Scientist: A loop phenylalanine, flanked by isoleucine and serine, stands out at this site on an Smr domain-containing protein from the PVC group.

The target sequence is: MRTIPEYDLHPRGTHVDAALASLERYVSSARAHGPALFAVITGYGSGGGTSRIKEAVLAACAVYRRQNHIRGYLDGEYAGDIFSMQALAFPRLAELPPLYKRSPNPGLVFICI

The starting antibody Fv is: VH: QVQLQQSGADLVRPGASVKLSCTASGFSVNNNYIHWVKQRPEQGLEWIGRILPKFSFTKYAPKFQDKATLTADTSSNTAYLQLSSLTSEDTAVYYCGRIDENDSWGQGTTLTVSS VL: DIVMTQSQKLMSTSVGDRVSITCKASQIIIIVVAWYQQKPGQSPKPLIYLASNRFTGVPDRFTGSGSGTDFTLTINNVQSDDLADYFCLQKYSDPLTFGAGTKLELK

Predicted structure:
């Protein structure tokens, strides 16, 4: 079974700006050298909310998509839900390892180049 | 074979709290979103929220944010809906279910709030 | 919140007829609509997902169509067993919201 890289954007004490700088580096490296599909670990908000890092990462990915720097992104909350727009719109959904679809993880964002 | 078995009908007084249960068989609640839906007699369905038990990750409709608490116990494969500060407006049938390609709903629990 | 409007609360029909039940979303939701059937005293039963796909075991006479904001559930060759309430659901955006329902009855 193939795996994809997971890059942690929120080690203990990480500020949003540092997380976004790391995201930019990972996206830039992936555009130049691969991988074509990876995950970033953002965390999630307690009580069902979204963390500040996750909100910022999703917003940055939307910008990257508009600029055609990435082909798409998928909030891990929806990875196994073909009922949702996010999964429907993700170009490499079939290449996503099945575990991420059978066991959704709201602390992840998937990115494809 | 997939089944969601809900707790029996309940009659409670205003101001009390109640905890409704939803036990799954044929699948694990731990890795699946369990949704809760309210239906008042002769009315449509209202989505209360969902829980992903593995992460205790919950989402609530705004109108239920201060009314409902969703929890789960993975060892008993059971999801729970707790309703607080009960009023007559909480008299309804409550369903648990999956709302995905493997859609499955419990039989409903009738809650009556009466003085 | 996205409002799902079923403008017809009650529809009367005859066995063998073709019936169309409509649902309108308050904003574009592309195709992220499901349809449910509910008979008295029973839980909702799924019929259609993503506007037009039938759930396993749903008879061919149930078809779904539409995109954007306007969606239709069509029941061809209505059977007496089709007496029920019918609800649309959007899953495009939280909170999930249902239409108020359309009751189908026989003349």
């Amino acid at each position: 079974m193939r795996t994809i890289p997971e890059y942690d954007l929120h080690p203990r004490g990480t500020h949003v700006d540092a997380a976004l700088a790391s995201l930019e580096r990972y996206v830039s490296s992936a555009r130049a050298h691969g991988p074509a599909l990876f995950a970033v670990i953002t965390g999630y908000g307690s009580g069902g909310g979204t963390s500040r890092i996750k909100e910022a990462v999703l917003a940055a990915c939307a910008v990257y998509r508009r600029q055609n720097h990435i082909r798409g992104y998928l909030d891990g909350e929806y990875a196994g839900d073909i009922f949702s727009m996010q999964a429907l719109a993700f170009p490499r959904l079939a290449e996503l390892p099945p575990l991420y679809k059978r066991s959704p993880n709201p602390g992840l964002v998937f990115i494809c180049i | 074979q997939v089944q969601l078995q809900q707790s029996g009908a309940d009659l409670v007084r205003p101001g009390a709290s109640v905890k409704l249960s939803c036990t799954a068989s044929g699948f694990s609640v731990n890795n699946n979103y369990i949704h809760w839906v309210k239906q008042r007699p002769e009315q449509g369905l209202e989505w209360i929220g969902r829980i992903l038990p593995k992460f205790s990750f919950t989402k609530y409709a705004p109108k239920f944010q201060d009314k409902a608490t969703l929890t789960a116990d993975t060892s008993s494969n059971t999801a729970y809906l707790q309703l607080s500060s009960l009023t007559s407006e909480d008299t309804a049938v409550y369903y648990c279910g999956r709302i995905d390609e493997n859609d499955s709903w419990g039989q409903g629990t009738t809650l009556t709030v009466s003085s | 919140d996205i409002v799902m409007t079923q403008s017809q609360k009650l529809m009367s029909t005859s066995v063998g007829d073709r019936v169309s039940i409509t649902c309108k979303a308050s904003q574009i939701i592309i195709i992220v609509v499901a349809w449910y059937q509910q008979k008295p005293g029973q839980s909702p039963k799924p019929l259609i997902y993503l506007a037009s796909n039938r759930f396993t075991g749903v008879p061919d006479r149930f078809t779904g169509s539409g995109s954007g904001t306007d969606f239709t559930l069509t029941i061809n060759n209505v059977q007496s067993d089709d007496l029920a309430d019918y609800f649309c659901l959007q899953k495009y955006s939280d909170p999930l919201t249902f239409g108020a329902g359309t009751k189908l009855e026989l003349k």

Colleague: The structures here are models, so every effect on binding is a prediction. Numbering runs sequentially along each chain. Antibody residues are labelled heavy or light, and all others belong to the target, including that phenylalanine, Phe83. Each mutant is compared with the template, the best design so far.

Scientist: What does heavy Asn31→Trp do in CDR-H1?

Colleague: Predicted affinity is much lower. The asparagine hydrogen-bonds to Ser103, whereas the mutant has no reliable binding pose. A bulky indole may be a poor substitute for that small polar group.

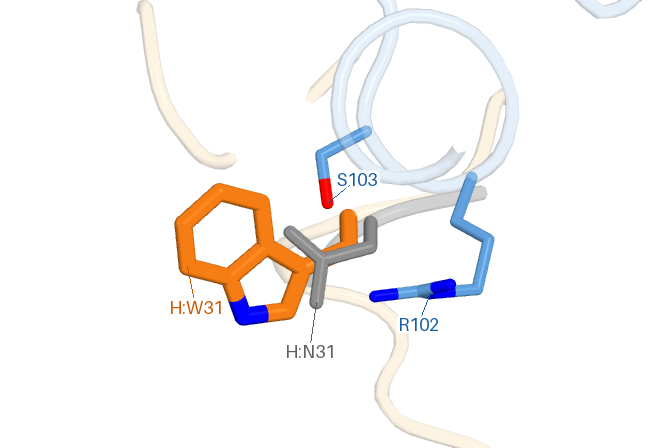
Heavy Asn31→Trp beside Arg102 and Ser103, with the old side chain gray, the new one orange and target residues blue. Only one of the repeated predictions is pictured each time, with dashes for its possible hydrogen bonds; some don't hold up in repeat predictions, and the text doesn't count them.

Scientist: And heavy Lys59→His/Asp100→Val?

Colleague: These also give far lower predicted affinity, with no dependable placement. Heavy Lys59 in CDR-H2 forms a salt bridge with Glu77, which a shorter, mostly neutral histidine would struggle to keep. Heavy Asp100 in CDR-H3 only grazes Phe83, but either change could be responsible.

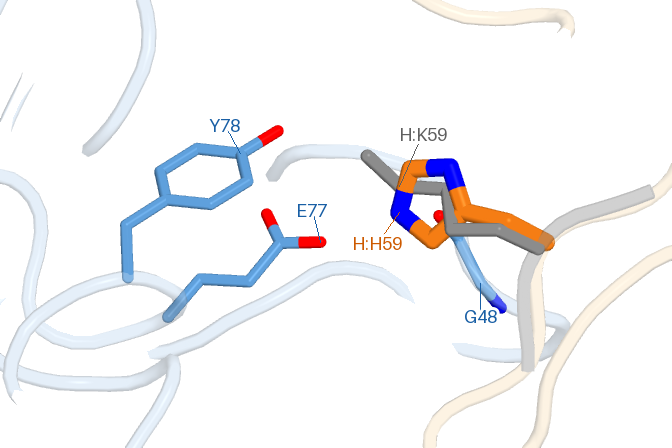
Heavy Lys59→His, overlaid on the template's pose, near Gly48, Glu77 and Tyr78.

Scientist: How about heavy Ile99→Phe in CDR-H3?

Colleague: Predicted affinity is lower. Isoleucine brushes Phe83, while phenylalanine makes no lasting target contact. The ring gains no partner, though so small a contact loss hardly explains the result.

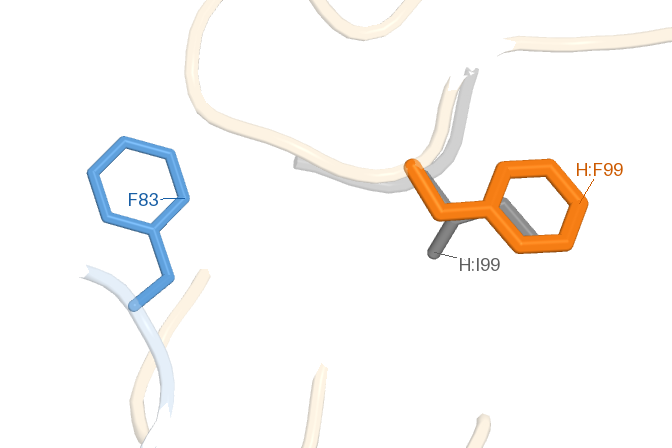
Heavy Ile99→Phe near Phe83.

Scientist: Suppose we take heavy Phe57→Ser/Lys59→Asn with light Val32→Lys.

Colleague: Predicted affinity ends up far lower, and the complex becomes uncertain. Heavy Phe57 in CDR-H2 lies against Tyr44, Gly48, Glu77 and Pro106, and light Val32 in CDR-L1 against Met85. This mutant removes a broad ring and the charge facing Glu77, and puts a charge by methionine. Any of these could hurt.

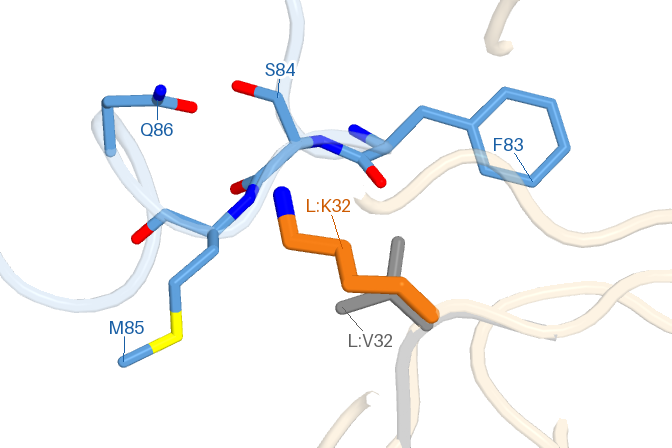
Light Val32→Lys, overlaid on the template's pose, near Phe83, Ser84, Met85 and Gln86.

Scientist: What about heavy Lys54→Ser with light Tyr49→Phe?

Colleague: Much lower predicted affinity, without a trustworthy pose. Heavy Lys54 in CDR-H2 hydrogen-bonds to Ser103, perhaps beyond a serine's reach. Light Tyr49, a framework residue against Phe83, loses only its hydroxyl, but the effects cannot be separated.

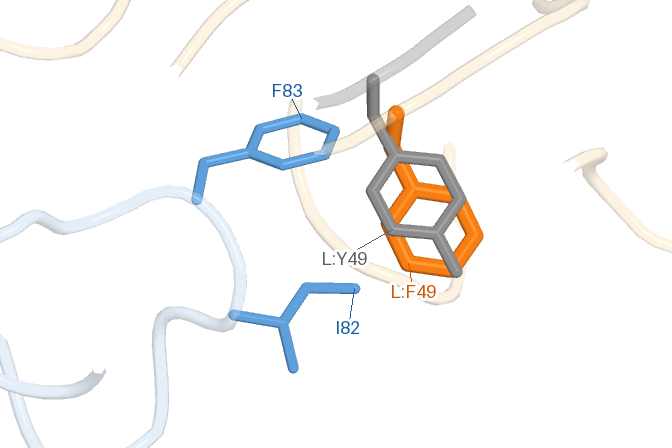
Light Tyr49→Phe beside Ile82 and Phe83.

Scientist: And heavy Phe55→Tyr/Phe57→Lys with light Lys91→Arg?

Colleague: Predicted affinity is again far lower, and no clear arrangement emerges. Heavy Phe55 in CDR-H2 rests on Tyr44, Asn105 and Pro106. Light Lys91 in CDR-L3 pairs with Asp81 and leans on Phe83. Losing the ring at heavy 57 is the most drastic change, though even the two conservative ones could disturb a close fit.

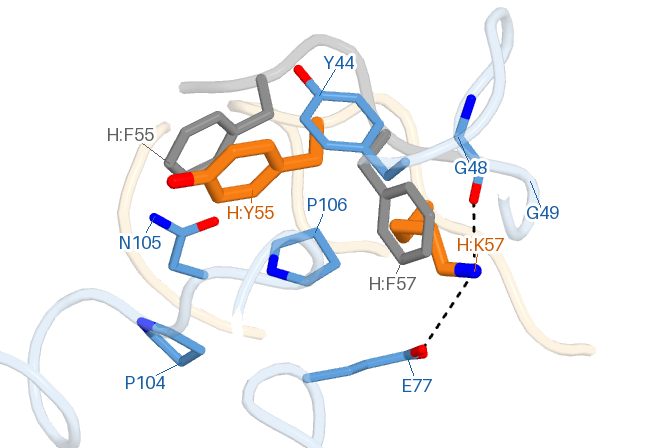
Heavy Phe55→Tyr/Phe57→Lys near Tyr44, Glu77, Asn105 and Pro106.

Scientist: How does heavy Phe57→Met/Asp100→Met fare?

Colleague: Its predicted affinity is much lower, with the binding mode unresolved. Methionine is hydrophobic but may not replace a flat ring against Tyr44 and Pro106. The lost charge at heavy 100 could also contribute.

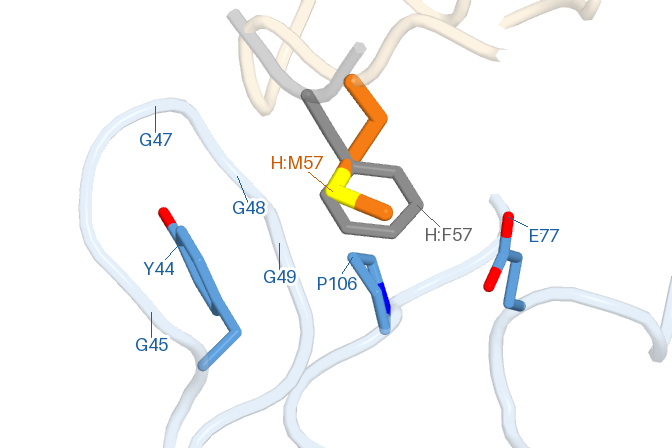
Heavy Phe57→Met near Tyr44, Gly48, Glu77 and Pro106.

Scientist: What happens with heavy Leu52→Phe/Thr58→Asn, both in CDR-H2?

Colleague: Predicted affinity drops far lower, leaving no convincing pose. Heavy Leu52 sits against Pro104, and heavy Thr58 hydrogen-bonds to the backbone of Gly47 and Gly48. Phenylalanine might crowd the proline, or asparagine might misalign those bonds.

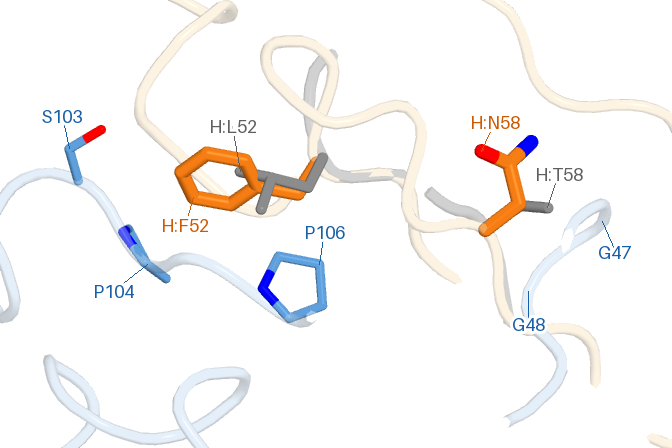
Heavy Leu52→Phe/Thr58→Asn, overlaid on the template's pose, near Gly47, Gly48 and Pro104.

Scientist: And heavy Phe55→Ser/Thr58→Ile?

Colleague: Far lower in predicted affinity, and it cannot be placed reliably. Serine gives up the ring covering Tyr44, Asn105 and Pro106, while isoleucine has no hydroxyl to offer the Gly47 backbone. Both losses are plausible causes.

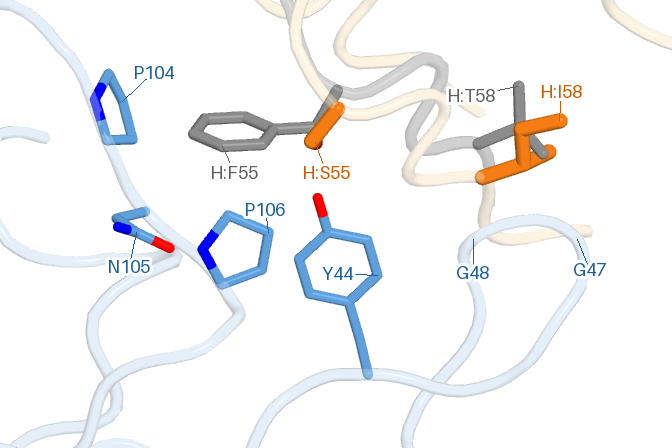
Heavy Phe55→Ser/Thr58→Ile near Tyr44, Gly47, Gly48 and Pro106.

Scientist: What does light Tyr49→Leu do?

Colleague: Predicted affinity is essentially unchanged, so the template stays. Leucine nestles against Phe83 as tyrosine does, suggesting that this contact needs no aromatic ring.

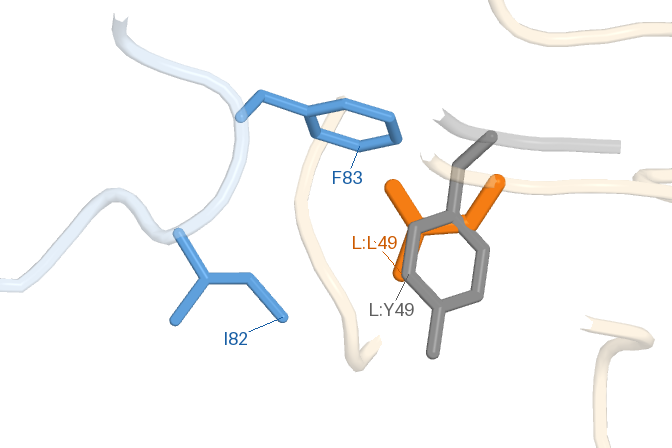
Light Tyr49→Leu beside Ile82 and Phe83.

Scientist: And light Val32→Ser?

Colleague: Predicted affinity is higher, making this the new template. Valine's contact with Met85 gives way to a hydrogen bond from serine to the Phe83 backbone, and light Leu50 gains contact with Ile82. The new bond probably helps hold that target loop.

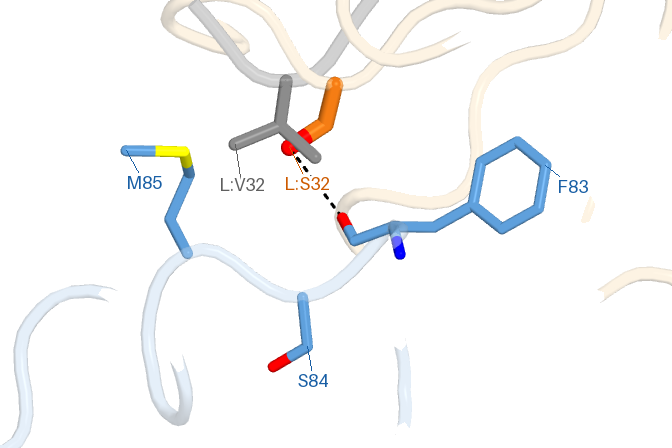
Light Val32→Ser beside Phe83, Ser84 and Met85.

Scientist: From there, what about heavy Phe57→Tyr with light Ser32→Ile/Tyr49→Met?

Colleague: Together they give higher predicted affinity, and all three carry forward. Heavy Tyr57 keeps the ring contacts and adds a hydrogen bond to Glu77. Light Ile32 trades serine's bond for packing against Phe83 and Met85, while light Lys91 now bonds to the Phe83 backbone. Light Met49 touches Ile82, where tyrosine had come to touch both Ile82 and Phe83.

Heavy Tyr33 also shifts its hydrogen bond from the backbone of Glu77 to the side chain and leaves Pro104, and heavy Lys59 loses its salt bridge. No single change can take the credit.

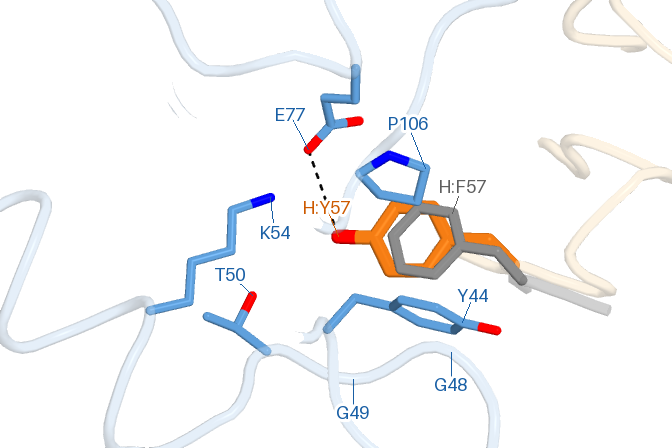
Heavy Phe57→Tyr near Tyr44, Gly48, Glu77 and Pro106.

Scientist: How about heavy Asn31→Asp/Tyr33→Ser/Tyr57→Leu?

Colleague: Predicted affinity is much lower, with no well-defined complex. Both tyrosines, heavy 33 in CDR-H1 and heavy 57, press against Glu77 and hydrogen-bond to it, so replacing them may leave that carboxylate poorly partnered. Aspartate also introduces a charge at the Ser103 contact.

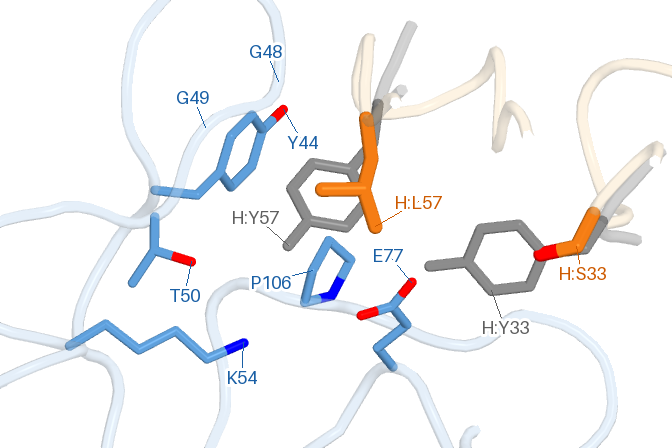
Heavy Tyr33→Ser/Tyr57→Leu near Tyr44, Glu77 and Pro106.

Scientist: And heavy Val29→Phe/Tyr33→Lys?

Colleague: This pair has higher predicted affinity and becomes the template. Heavy Lys33 stays against Glu77 and forms salt bridges with both Glu77 and Asp81, a natural match for this acidic patch. Heavy Arg50 gains a hydrogen bond to Tyr78 and heavy Asn31 reaches Arg102, while heavy Ile99 loses contact with Phe83. Heavy 29 in CDR-H1 has no persistent target contact either way, so lysine is the likelier contributor, though an indirect effect remains possible.

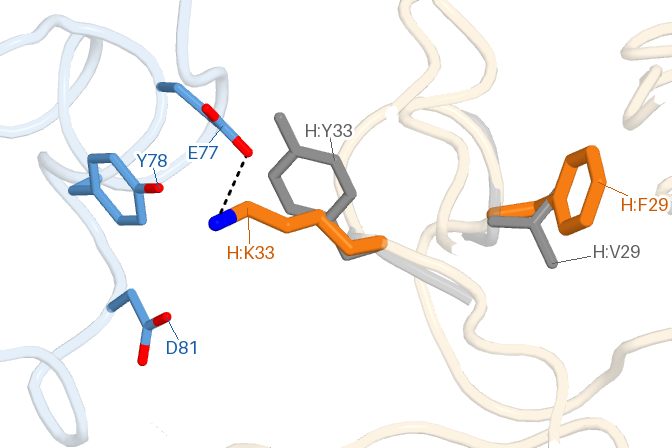
Heavy Val29→Phe/Tyr33→Lys with Glu77, Tyr78 and Asp81.

Scientist: What comes of heavy Tyr57→Val with light Lys91→Leu?

Colleague: Lower predicted affinity. Valine still meets Tyr44 and Pro106, but loses Glu77 and the hydrogen bonds that tyrosine makes to Thr50 and Lys54 in this template. Leucine retains contact with Phe83 but forfeits the bond to its backbone and the Asp81 salt bridge. Heavy Lys54 also lets go of Ser103. Hydrophobic contact alone seems insufficient for this pair.

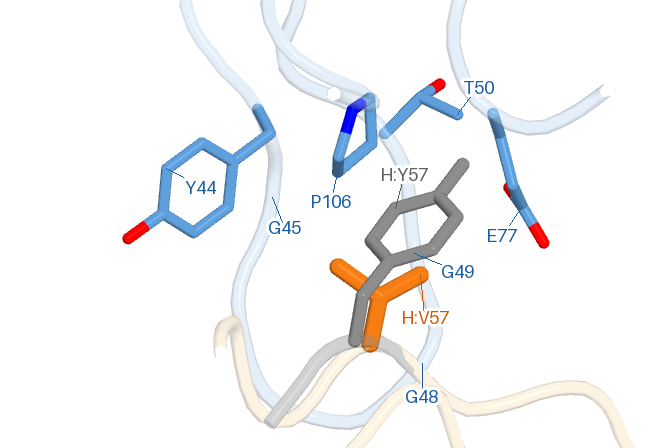
Heavy Tyr57→Val near Tyr44, Thr50, Glu77 and Pro106.

Scientist: And light Tyr92→Gly in CDR-L3?

Colleague: Here too, predicted affinity is lower. Tyrosine covers Met85, which glycine scarcely reaches. The lost packing probably matters, and glycine may also loosen the loop.

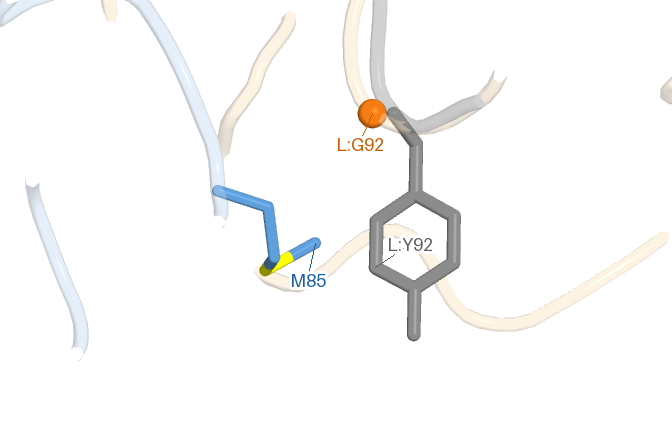
Light Tyr92→Gly beside Met85.

Scientist: What about heavy Asp100→Asn with light Ile30→Asp?

Colleague: Predicted affinity is higher, and both changes stay. The contacts explain little: heavy 100 still only skims Asp81 and Phe83, and light 30 in CDR-L1 still lies against Met85. Removing a negative charge near Asp81 might ease repulsion, but neither change is tested alone.

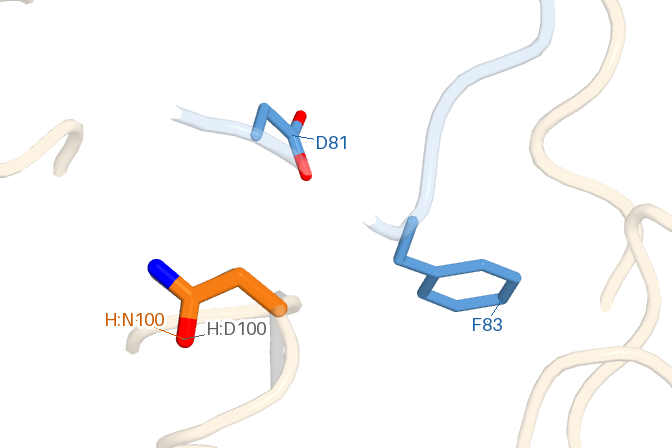
Heavy Asp100→Asn near Asp81 and Phe83.

Scientist: Which design is best overall?

Colleague: That last mutant, with a confidently modelled interface and far higher predicted affinity than the start. It carries heavy Val29→Phe/Tyr33→Lys/Phe57→Tyr/Asp100→Asn and light Ile30→Asp/Val32→Ile/Tyr49→Met.

Its sequence is: VH: QVQLQQSGADLVRPGASVKLSCTASGFSFNNNKIHWVKQRPEQGLEWIGRILPKFSYTKYAPKFQDKATLTADTSSNTAYLQLSSLTSEDTAVYYCGRINENDSWGQGTTLTVSS VL: DIVMTQSQKLMSTSVGDRVSITCKASQIIDIIVAWYQQKPGQSPKPLIMLASNRFTGVPDRFTGSGSGTDFTLTINNVQSDDLADYFCLQKYSDPLTFGAGTKLELK

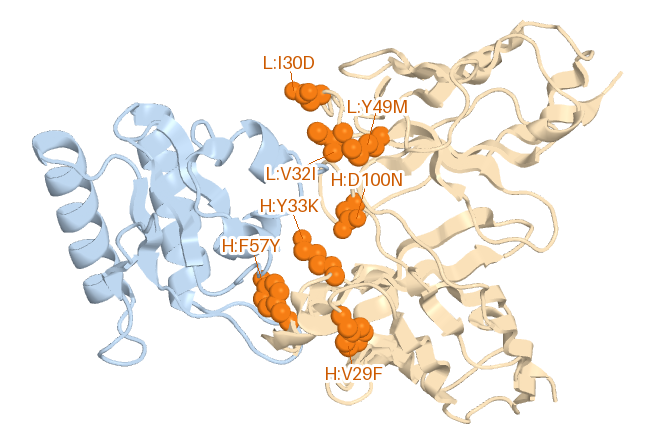
The whole final complex, with the target pale blue, the antibody pale orange and side chains differing from the start as orange spheres.

Scientist: So what does this target want from a binder?

Colleague: The predictions favor nonpolar packing around Phe83 and Met85, supplied by light Ile32, Ala34, Met49, Leu50 and Tyr92, plus a hydrogen bond to the Phe83 backbone. Light 32 also works as a small hydrogen-bonding residue, and light 49 need not be aromatic. Glu77 and Asp81 suit positive partners: heavy Lys33, heavy Arg50 and light Lys91. The surface around Tyr44 and Pro106 suits rings at heavy 55 and 57, with heavy Leu52 on Pro104. Polar groups complete the fit, with heavy Asn31 and Lys54 at Ser103 and heavy Thr58 at the glycine-rich loop.

The models argue against tryptophan at heavy 31, phenylalanine at heavy 99 and glycine at light 92. Losing either CDR-H2 ring or the charge at light 91 also looks unfavorable, although that evidence comes only from mutants with several changes.